User: The target is the bacterial tRNA threonylcarbamoyladenosine biosynthesis protein TsaE.

Target sequence: MQKIFTRSIPNQEAMRKLAADLCENFFPKNESFTLFLEGGLGAGKTFLAKEIMRLKGVSEAITSPTYALVNEYNAEHGTIGHWDFYRLEEANDFFARGFQDLANQADSSHLVEWPERLNPEAKACFSGKRFVITIDFGLGVGLRKVKLLRSE

Starting minibinder: MSKLLKEFKYNYKGKTFTVEYYENEEDEEDSYTVRAYLDGKQLMDDFYVSGKYLKSEERRISFFLSNFKSYIDAL

This is the structural model for those sequences.
């Protein structure tokens, strides 16, 4: 994976600015993308995912996909799947549930929380240009350290 | 080993910062590091950005300043 950038994120407003900068620079309107979001509980993955969906024109109420593993939304230029694999028990359950078809759907983009629960074959099913963002806790209160990588 | 390409002053919220912009030459081809200082003290960790994905110096510096301002606003 190729490193694209690092950022120091001191608060939620800076996380909103990160979402905007990601959409402006890496997620153009007419191209599908998949963003794998890595980080611990409370790191900011869900907040960042929701901000990106809002910027992409999702107007519906966005609810946690933790129990359903995926919620699908209409966006301005196609669909966005919001996935949370925290409760995925085995990597092969991805295929047993038939998720590969939704992940590989034409003109779909994806925001994927807890991608660590997936094996490489499942990750490869996700459409568009694939990126990984890591959100780590920093030394200061509320501080996050963020890294974006290009996944192949 | 990094190579300094540009150094400039940046005024924000009544303070003047020194910004150093480096080209990374070794194992991180076509990539850049940005550092900012106030009174000789480095602020923020080193800011890494790829030239492959942000293709102009102007965009890479603008991308850094977006994060830097957010960082300073939170102090």
């Amino acid at each position: 994976m190729q490193k694209i950038f690092t950022r120091s994120i001191p608060n939620q407003e800076a996380m909103r600015k990160l979402a905007a900068d990601l959409c402006e620079n890496f997620f153009p309107k007419n191209e599908s993308f998949t963003l794998f979001l890595e980080g611990g509980l409370g790191a900011g993955k869900t907040f960042l995912a929701k901000e990106i969906m809002r910027l992409k024109g999702v107007s519906e109420a966005i609810t946690s996909p933790t129990y359903a593993l995926v919620n699908e939304y209409n966006a301005e230029h196609g669909t966005i799947g919001h996935w949370d694999f925290y409760r995925l028990e085995e990597a092969n359950d991805f295929f047993a549930r038939g998720f590969q078809d939704l992940a590989n759907q034409a003109d779909s983009s994806h925001l994927v929380e807890w991608p660590e629960r997936l094996n490489p074959e499942a990750k490869a099913c996700f459409s568009g240009k694939r990126f990984v963002i890591t959100i780590d806790f920093g030394l200061g209160v509320g501080l996050r350290k963020v890294k974006l990588l290009r996944s192949e | 080993m990094s190579k300094l390409l540009k150094e400039f002053k940046y005024n924000y919220k009544g303070k003047t910062f020194t910004v150093e912009y480096y080209e990374n030459e070794e194992d991180e081809e076509d990539s850049y590091t940005v550092r900012a200082y106030l009174d000789g003290k480095q602020l923020m960790d080193d800011f890494y950005v790829s030239g492959k994905y942000l293709k102009s110096e102007e965009r890479r510096i603008s991308f850094f300043l977006s994060n830097f301002k957010s960082y300073i606003d939170a102090l």

All structures and binding outcomes here are computed predictions rather than measurements.

What does Tyr48→Leu do to the binder?

Expert: Predicted affinity falls sharply. Tyr48, on the binder's fourth strand, lies across target Lys3, Ile4, Phe5 and Thr6, and its backbone hydrogen-bonds to that of Thr6. With leucine, no reliable bound arrangement emerges, which suggests that a smaller aliphatic group cannot replace the ring's broad surface. The starting design remains the parent.

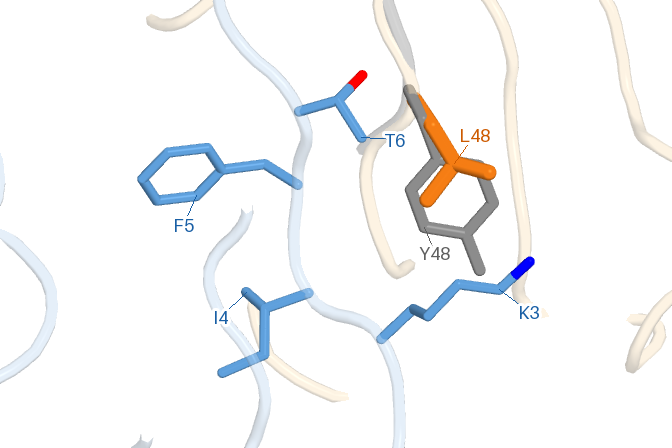
Tyr48→Leu, with the old side chain in gray, the new one in orange, and target Lys3, Ile4, Phe5 and Thr6 in blue. Only one of the repeated predictions is pictured each time, with dashes for its possible hydrogen bonds; the discussion ignores those that don't recur across predictions.

User: What about Tyr53→Gln?

Expert: The modelled interaction gets much weaker. From a binder loop, Tyr53 hydrogen-bonds to target Gln2 and rests against Ile4 and Arg150. The variant cannot be placed with confidence. Glutamine can still form hydrogen bonds, so the missing ring is the likelier cause.

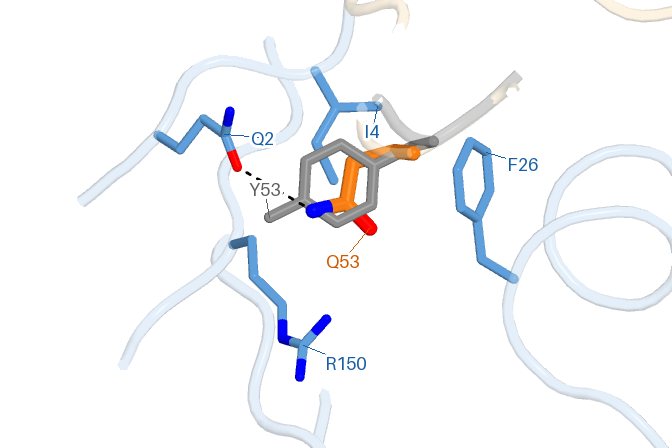
Tyr53→Gln beside target Gln2, Ile4, Phe26 and Arg150.

User: How does Val49→Leu/Phe63→Asn/Ser70→Asp fare?

Expert: Computed binding goes down a long way. In the binder's helix, Phe63 contacts target Phe5, Arg7, Asp21, Asn25 and Phe26, whereas asparagine offers only a hydrogen bond to Arg7. Binder position 70 trades contact with target Ala14 for a salt bridge to Lys17, and Leu49, like valine, only grazes target Ile4 and Phe5. Binder Tyr53 also loses its links to target Gln2 and Arg150. Removing the ring may matter most, but this variant cannot separate the substitutions.

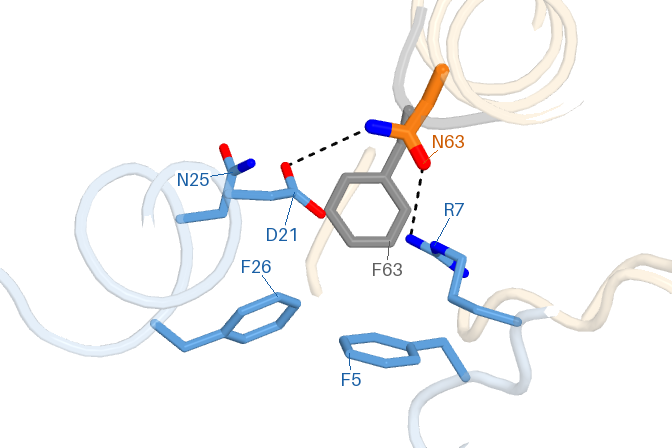
Phe63→Asn among target Phe5, Arg7, Asp21, Asn25 and Phe26.

User: And Tyr48→Trp?

Expert: Predicted affinity falls, though less than with leucine. Tryptophan keeps the backbone hydrogen bonding and still covers target Lys3, Ile4 and Phe5, but no longer nestles against Thr6. Elsewhere, binder Phe63 loses its hydrogen bond to target Arg7, and binder Tyr71 leaves target Ser8. The site seems to prefer an aromatic ring of tyrosine's size.

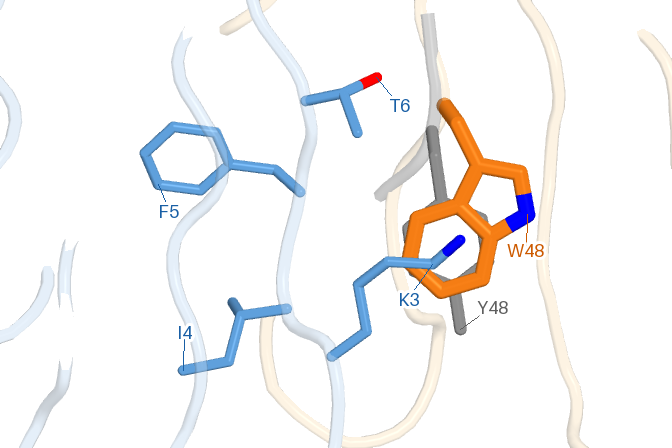
Tyr48→Trp against target Lys3, Ile4, Phe5 and Thr6.

User: What happens with Tyr48→Ile/Ser66→Arg/Ser70→His?

Expert: The combination is predicted to be very damaging, and it yields no trustworthy complex. In the parent's helix, Ser66 hydrogen-bonds to target Asp21 and Ser70 touches target Ala14. Losing the ring at binder position 48 could be enough, judging by leucine, although the bulkier helix residues may contribute.

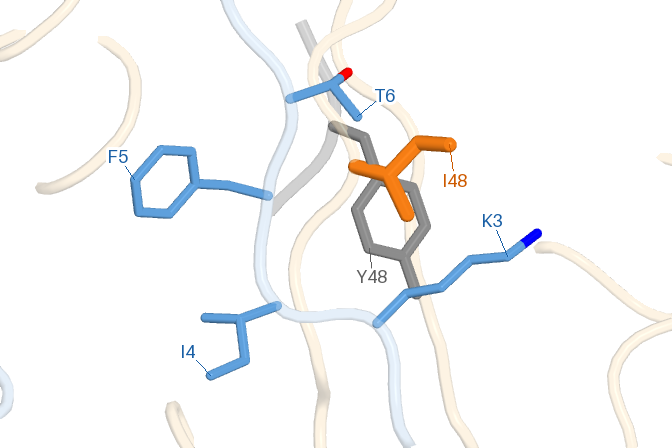
Tyr48→Ile with target Lys3, Ile4, Phe5 and Thr6.

User: What does Phe63→Arg do?

Expert: It makes the modelled interaction far weaker, leaving the binder without a dependable position. Arginine might in principle pair with target Asp21, but the patch that phenylalanine covers also holds the target's nonpolar Phe5 and Phe26 and positive Arg7. A flexible cation probably suits those neighbors poorly.

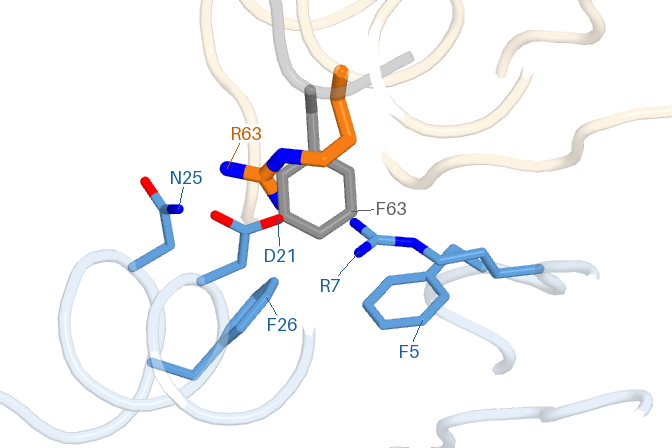
Phe63→Arg near target Phe5, Arg7, Asp21, Asn25 and Phe26.

User: And Phe63→Ala?

Expert: Predicted affinity again falls steeply, with no convincing complex. Alanine adds neither charge nor bulk, so the simplest inference is that the phenyl ring itself matters, filling a space beside target Phe5 and Arg7 that a methyl group cannot.

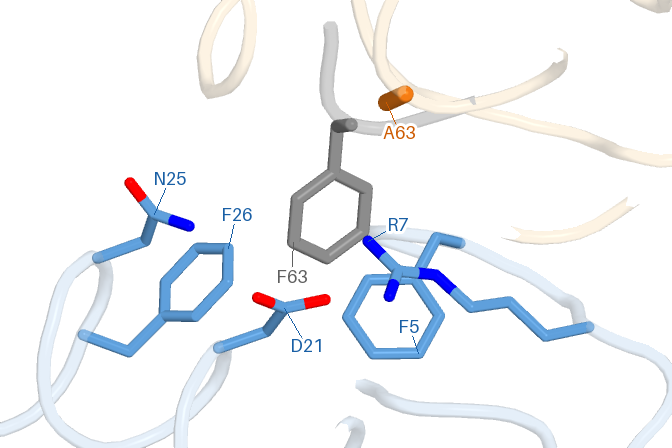
Phe63→Ala facing target Phe5, Arg7, Asp21, Asn25 and Phe26.

User: How about Met44→Arg/Tyr53→Glu/Leu54→Ala?

Expert: Computed binding goes down heavily. In the parent's loops, Met44 only brushes target Ser8, Tyr53 meets target Gln2, Ile4 and Arg150, and Leu54 leans on target Asn25 and Phe26. The variant's placement is too uncertain to give new contacts. Stripping nonpolar surface from adjacent loop positions is a plausible cause, though no single substitution can be blamed.

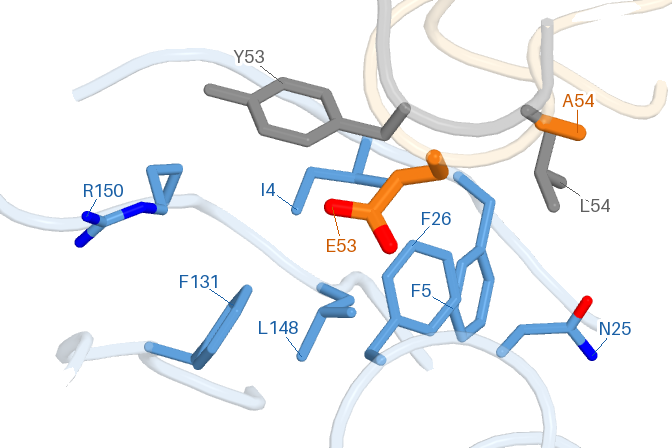
Tyr53→Glu/Leu54→Ala laid onto the parent's pose, near target Ile4, Asn25, Phe26 and Arg150.

User: What comes of Asn67→Phe?

Expert: This substitution is predicted to be severely damaging. Asn67, in the binder's helix, sits against target Arg7 and hydrogen-bonds to the backbone of Ser8. No credible binding mode appears with phenylalanine, perhaps because the helix runs too close to the target here to admit a ring.

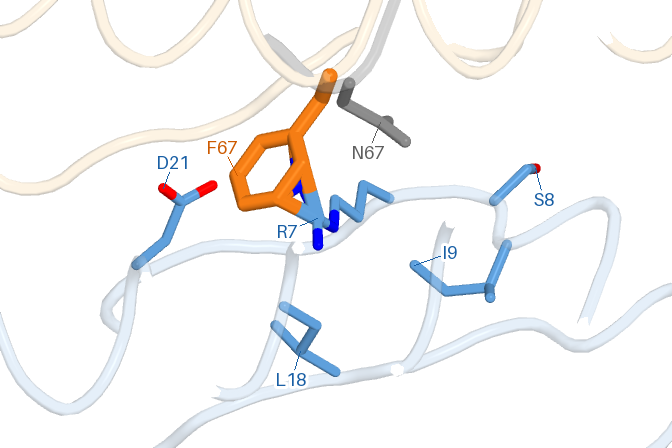
Asn67→Phe beside target Arg7, Ser8, Ile9, Leu18 and Asp21.

User: And Leu54→Asn/Tyr71→Met/Ala74→Tyr?

Expert: The modelled interaction gets much weaker, and how the variant would sit is unclear. In the parent, Leu54 contacts target Asn25 and Phe26, while Tyr71 and Ala74, late in the helix, meet target Ser8 and Pro10 respectively. Added polarity at 54, a lost ring at 71 or crowding at 74 could each be responsible.

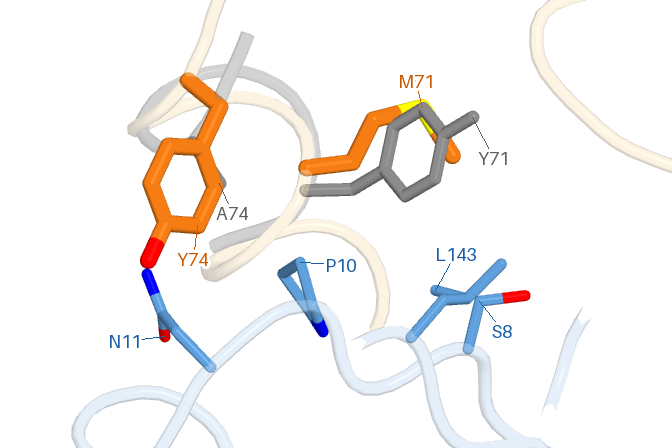
Tyr71→Met/Ala74→Tyr overlaid on the parent's pose, with target Ser8, Pro10, Asn11 and Leu143.

User: What does Phe47→Leu do?

Expert: Predicted affinity rises. On the binder's fourth strand, phenylalanine lies against target Thr6, whereas leucine settles on Arg7. Binder Tyr53 also gains packing against target Gln2, while binder Phe63 loses touch with target Asp21. The smaller, branched side chain may fit better along the aliphatic stretch of the arginine. This variant becomes the parent.

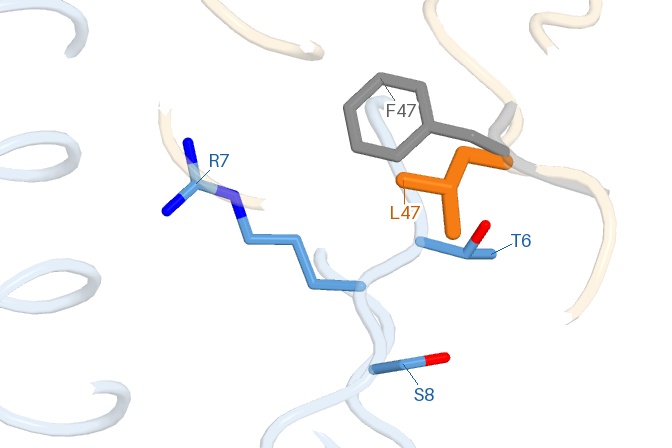
Phe47→Leu next to target Thr6, Arg7 and Ser8.

User: From that parent, what about Leu47→Val/Phe63→Glu/Ser66→Asn?

Expert: Computed binding goes down drastically, and no well-defined complex results. The parent's Leu47 and Phe63 both contact target Arg7, and its Ser66 hydrogen-bonds to target Asp21. Replacing the ring with a charge beside target Phe5 and Phe26 is a likely problem, in line with the earlier substitutions at 63, but the other changes may share the cost.

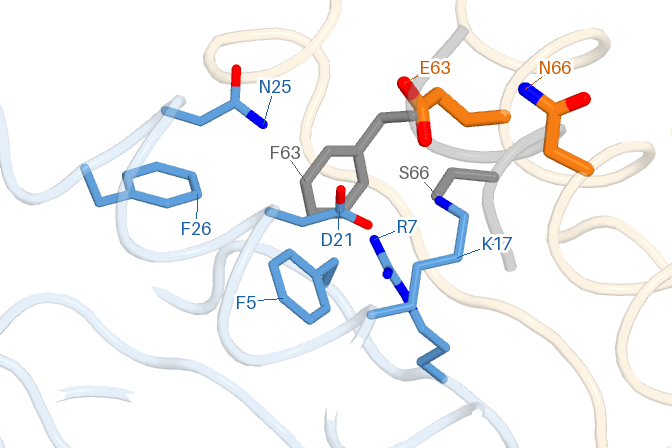
Phe63→Glu/Ser66→Asn among target Phe5, Arg7, Lys17, Asp21, Asn25 and Phe26.

User: How does Tyr71→Trp fare?

Expert: The modelled interaction gets stronger. In the current parent, Tyr71 touches target Ser8 and Pro10. Tryptophan keeps those contacts, reaches target Leu143 and hydrogen-bonds to the backbone of Ser8. Its larger ring probably covers more of the nonpolar surface there. Trp71 joins Leu47 in the new parent.

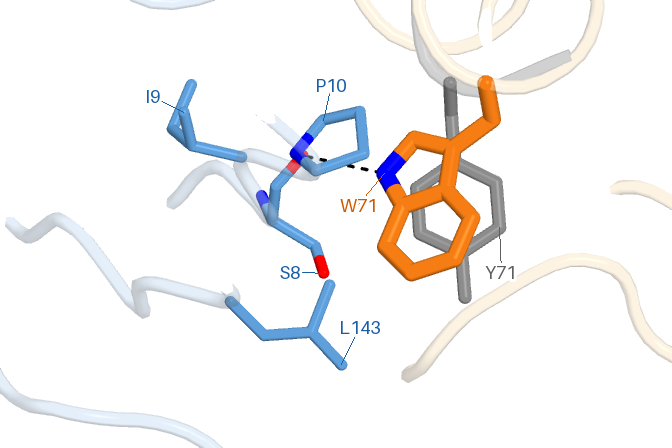
Tyr71→Trp with target Ser8, Ile9, Pro10 and Leu143.

User: And Tyr53→Phe?

Expert: It is predicted to be tolerated, with essentially no change. Removing the hydroxyl costs the hydrogen bond to target Gln2, but the ring still lies against Gln2, Ile4 and Arg150, and binder Lys52 picks up contact with target Gln2. Taken with the glutamine result, this points to the ring as the useful part. The parent keeps tyrosine.

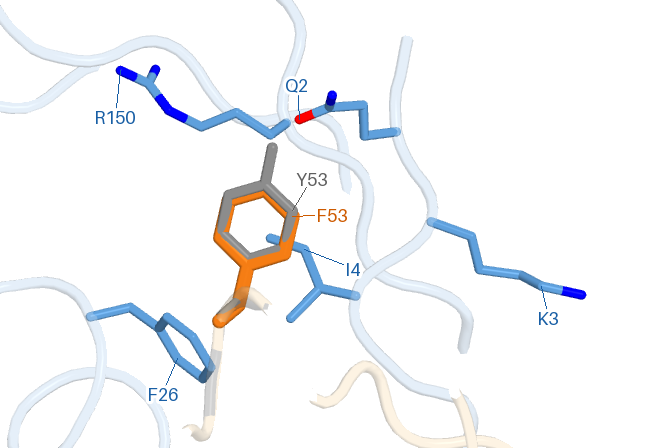
Tyr53→Phe beside target Gln2, Lys3, Ile4, Phe26 and Arg150.

User: What happens with Ser66→Arg/Asn67→Trp/Trp71→Asn?

Expert: There is a large fall in predicted affinity. These helix positions in the parent engage target Asp21, Arg7, Ser8, Pro10 and Leu143, and the variant has no reliable docking geometry. Bulk at 67 and loss of the ring at 71 both look costly given earlier results, but their effects cannot be separated from that of Arg66.

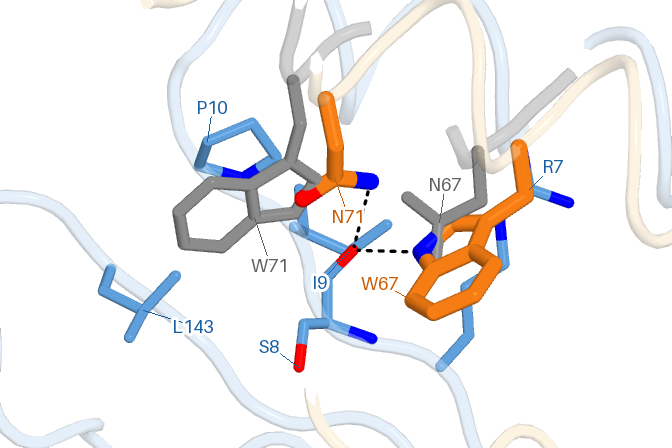
Asn67→Trp/Trp71→Asn near target Arg7, Ser8, Ile9, Pro10 and Leu143.

User: How about Val49→Ile/Tyr53→Phe/Asn67→Ala?

Expert: Together they are predicted to be advantageous. Ile49, like valine, only skims target Ile4 and Phe5. Phe53 keeps its ring contacts without the hydrogen bond to target Gln2, and Ala67 stays against target Arg7 without the one to Ser8. Binder Glu28 gains a salt bridge to target Lys3, while binder Phe63 loses its hydrogen bond to target Arg7 and its contact with Asn25 and Phe26. These mixed changes do not clearly explain the gain. All three substitutions pass into the parent.

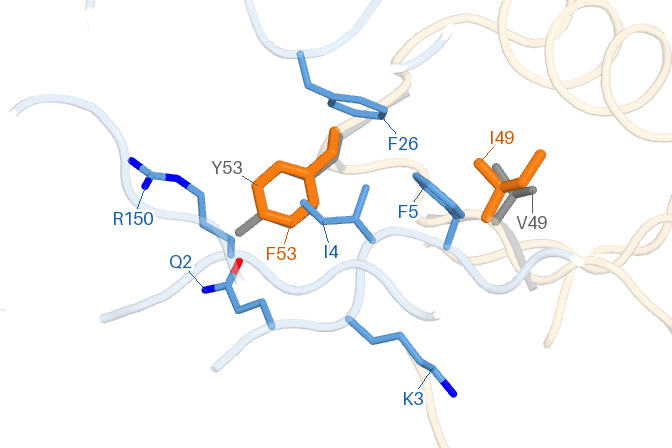
Val49→Ile/Tyr53→Phe with target Gln2, Ile4, Phe5 and Arg150.

User: What does Ile49→Val do on its own?

Expert: Computed binding goes down, so isoleucine contributes in this background and stays. Either residue makes only glancing contact with target Ile4 and Phe5, but with valine, binder Phe63 no longer rests on target Arg7. The extra carbon may act indirectly, helping to seat the binder's strand against its helix.

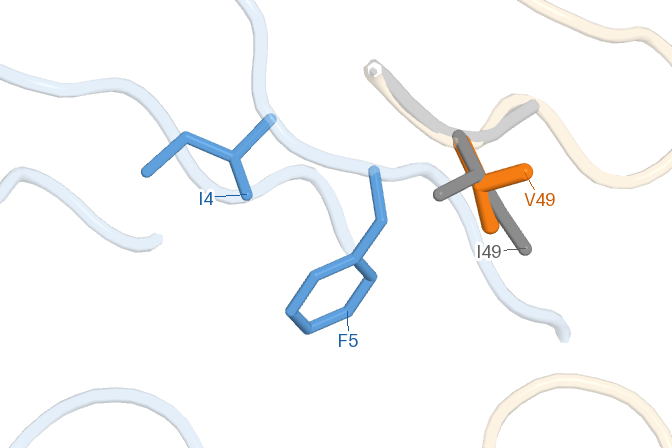
Ile49→Val beside target Ile4 and Phe5.

User: And Lys52→Val?

Expert: Predicted affinity stays about level. Lys52, in a binder loop, touches and hydrogen-bonds to target Gln2, whereas valine makes no lasting contact. Binder Glu29 gains a hydrogen bond to that glutamine, and binder Glu28 loses its salt bridge to target Lys3. These polar contacts appear to be replaceable. The parent keeps lysine.

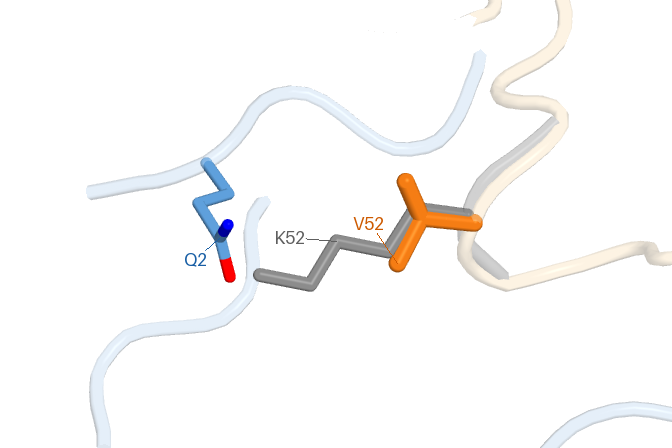
Lys52→Val next to target Gln2.

User: What comes of Phe53→Ile/Phe63→His/Ser66→Pro?

Expert: The modelled interaction gets far weaker, with no settled placement. The variant alters the ring against target Gln2, Ile4 and Arg150, the ring against target Phe5, Arg7 and Asp21, and the serine bonded to Asp21. Isoleucine lacks a flat face, histidine is more polar than phenylalanine, and proline tends to break helices, so any of them could contribute.

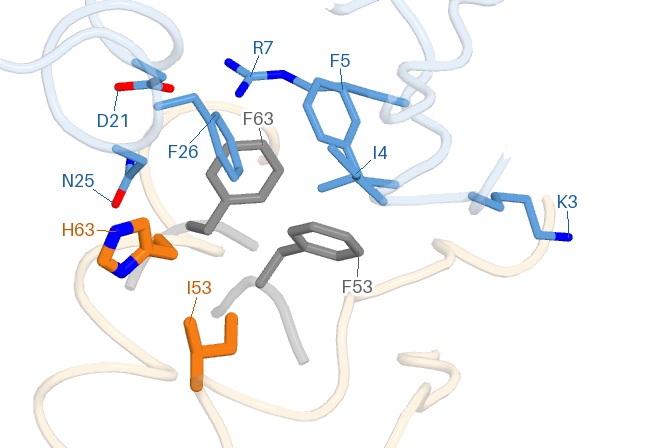
Phe53→Ile/Phe63→His superposed on the parent's pose, near target Ile4, Phe5, Arg7 and Asp21.

User: Which design is best overall?

Expert: The one carrying Phe47→Leu/Val49→Ile/Tyr53→Phe/Asn67→Ala/Tyr71→Trp. Its predicted binding is far stronger than the starting design's, and its interface is modelled with confidence.

Final sequence: MSKLLKEFKYNYKGKTFTVEYYENEEDEEDSYTVRAYLDGKQLMDDLYISGKFLKSEERRISFFLSAFKSWIDAL

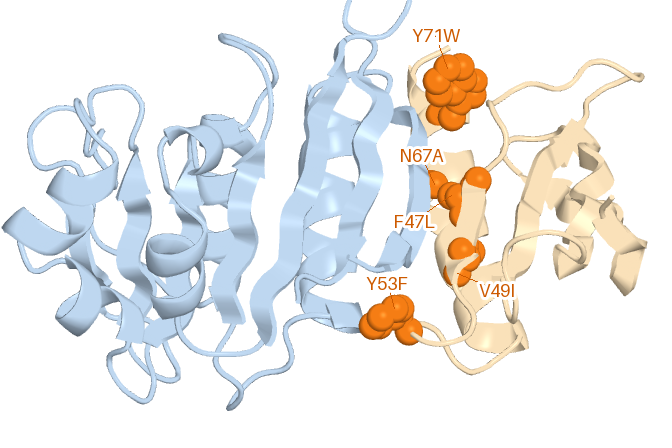
The final complex, with the target in pale blue, the binder in pale orange and the side chains that differ from the start as orange spheres.

User: What does this target want from a binder?

Expert: The predictions favor a binder strand paired with target Ile4 and Thr6 through the backbones of binder Ser50 and Tyr48, supported by aromatic side chains. Position 48 does best with tyrosine, lying across target Lys3 to Thr6. Position 53 takes tyrosine or phenylalanine against target Ile4 and Arg150. Position 63 favors phenylalanine beside target Phe5 and Arg7, and position 71 favors tryptophan reaching target Pro10 and Leu143.

Around those rings, the predictions prefer leucine to phenylalanine at 47 and isoleucine to valine at 49. They accommodate a compact asparagine or alanine at 67, while the hydrogen bonds from binder Lys52 and Tyr53 look dispensable. They argue against bulk at 67 and against replacing the rings at 48, 53 or 63 with aliphatic or polar side chains. Evidence on binder positions 44, 54, 66, 70 and 74 comes only from combined substitutions, so their individual needs remain uncertain.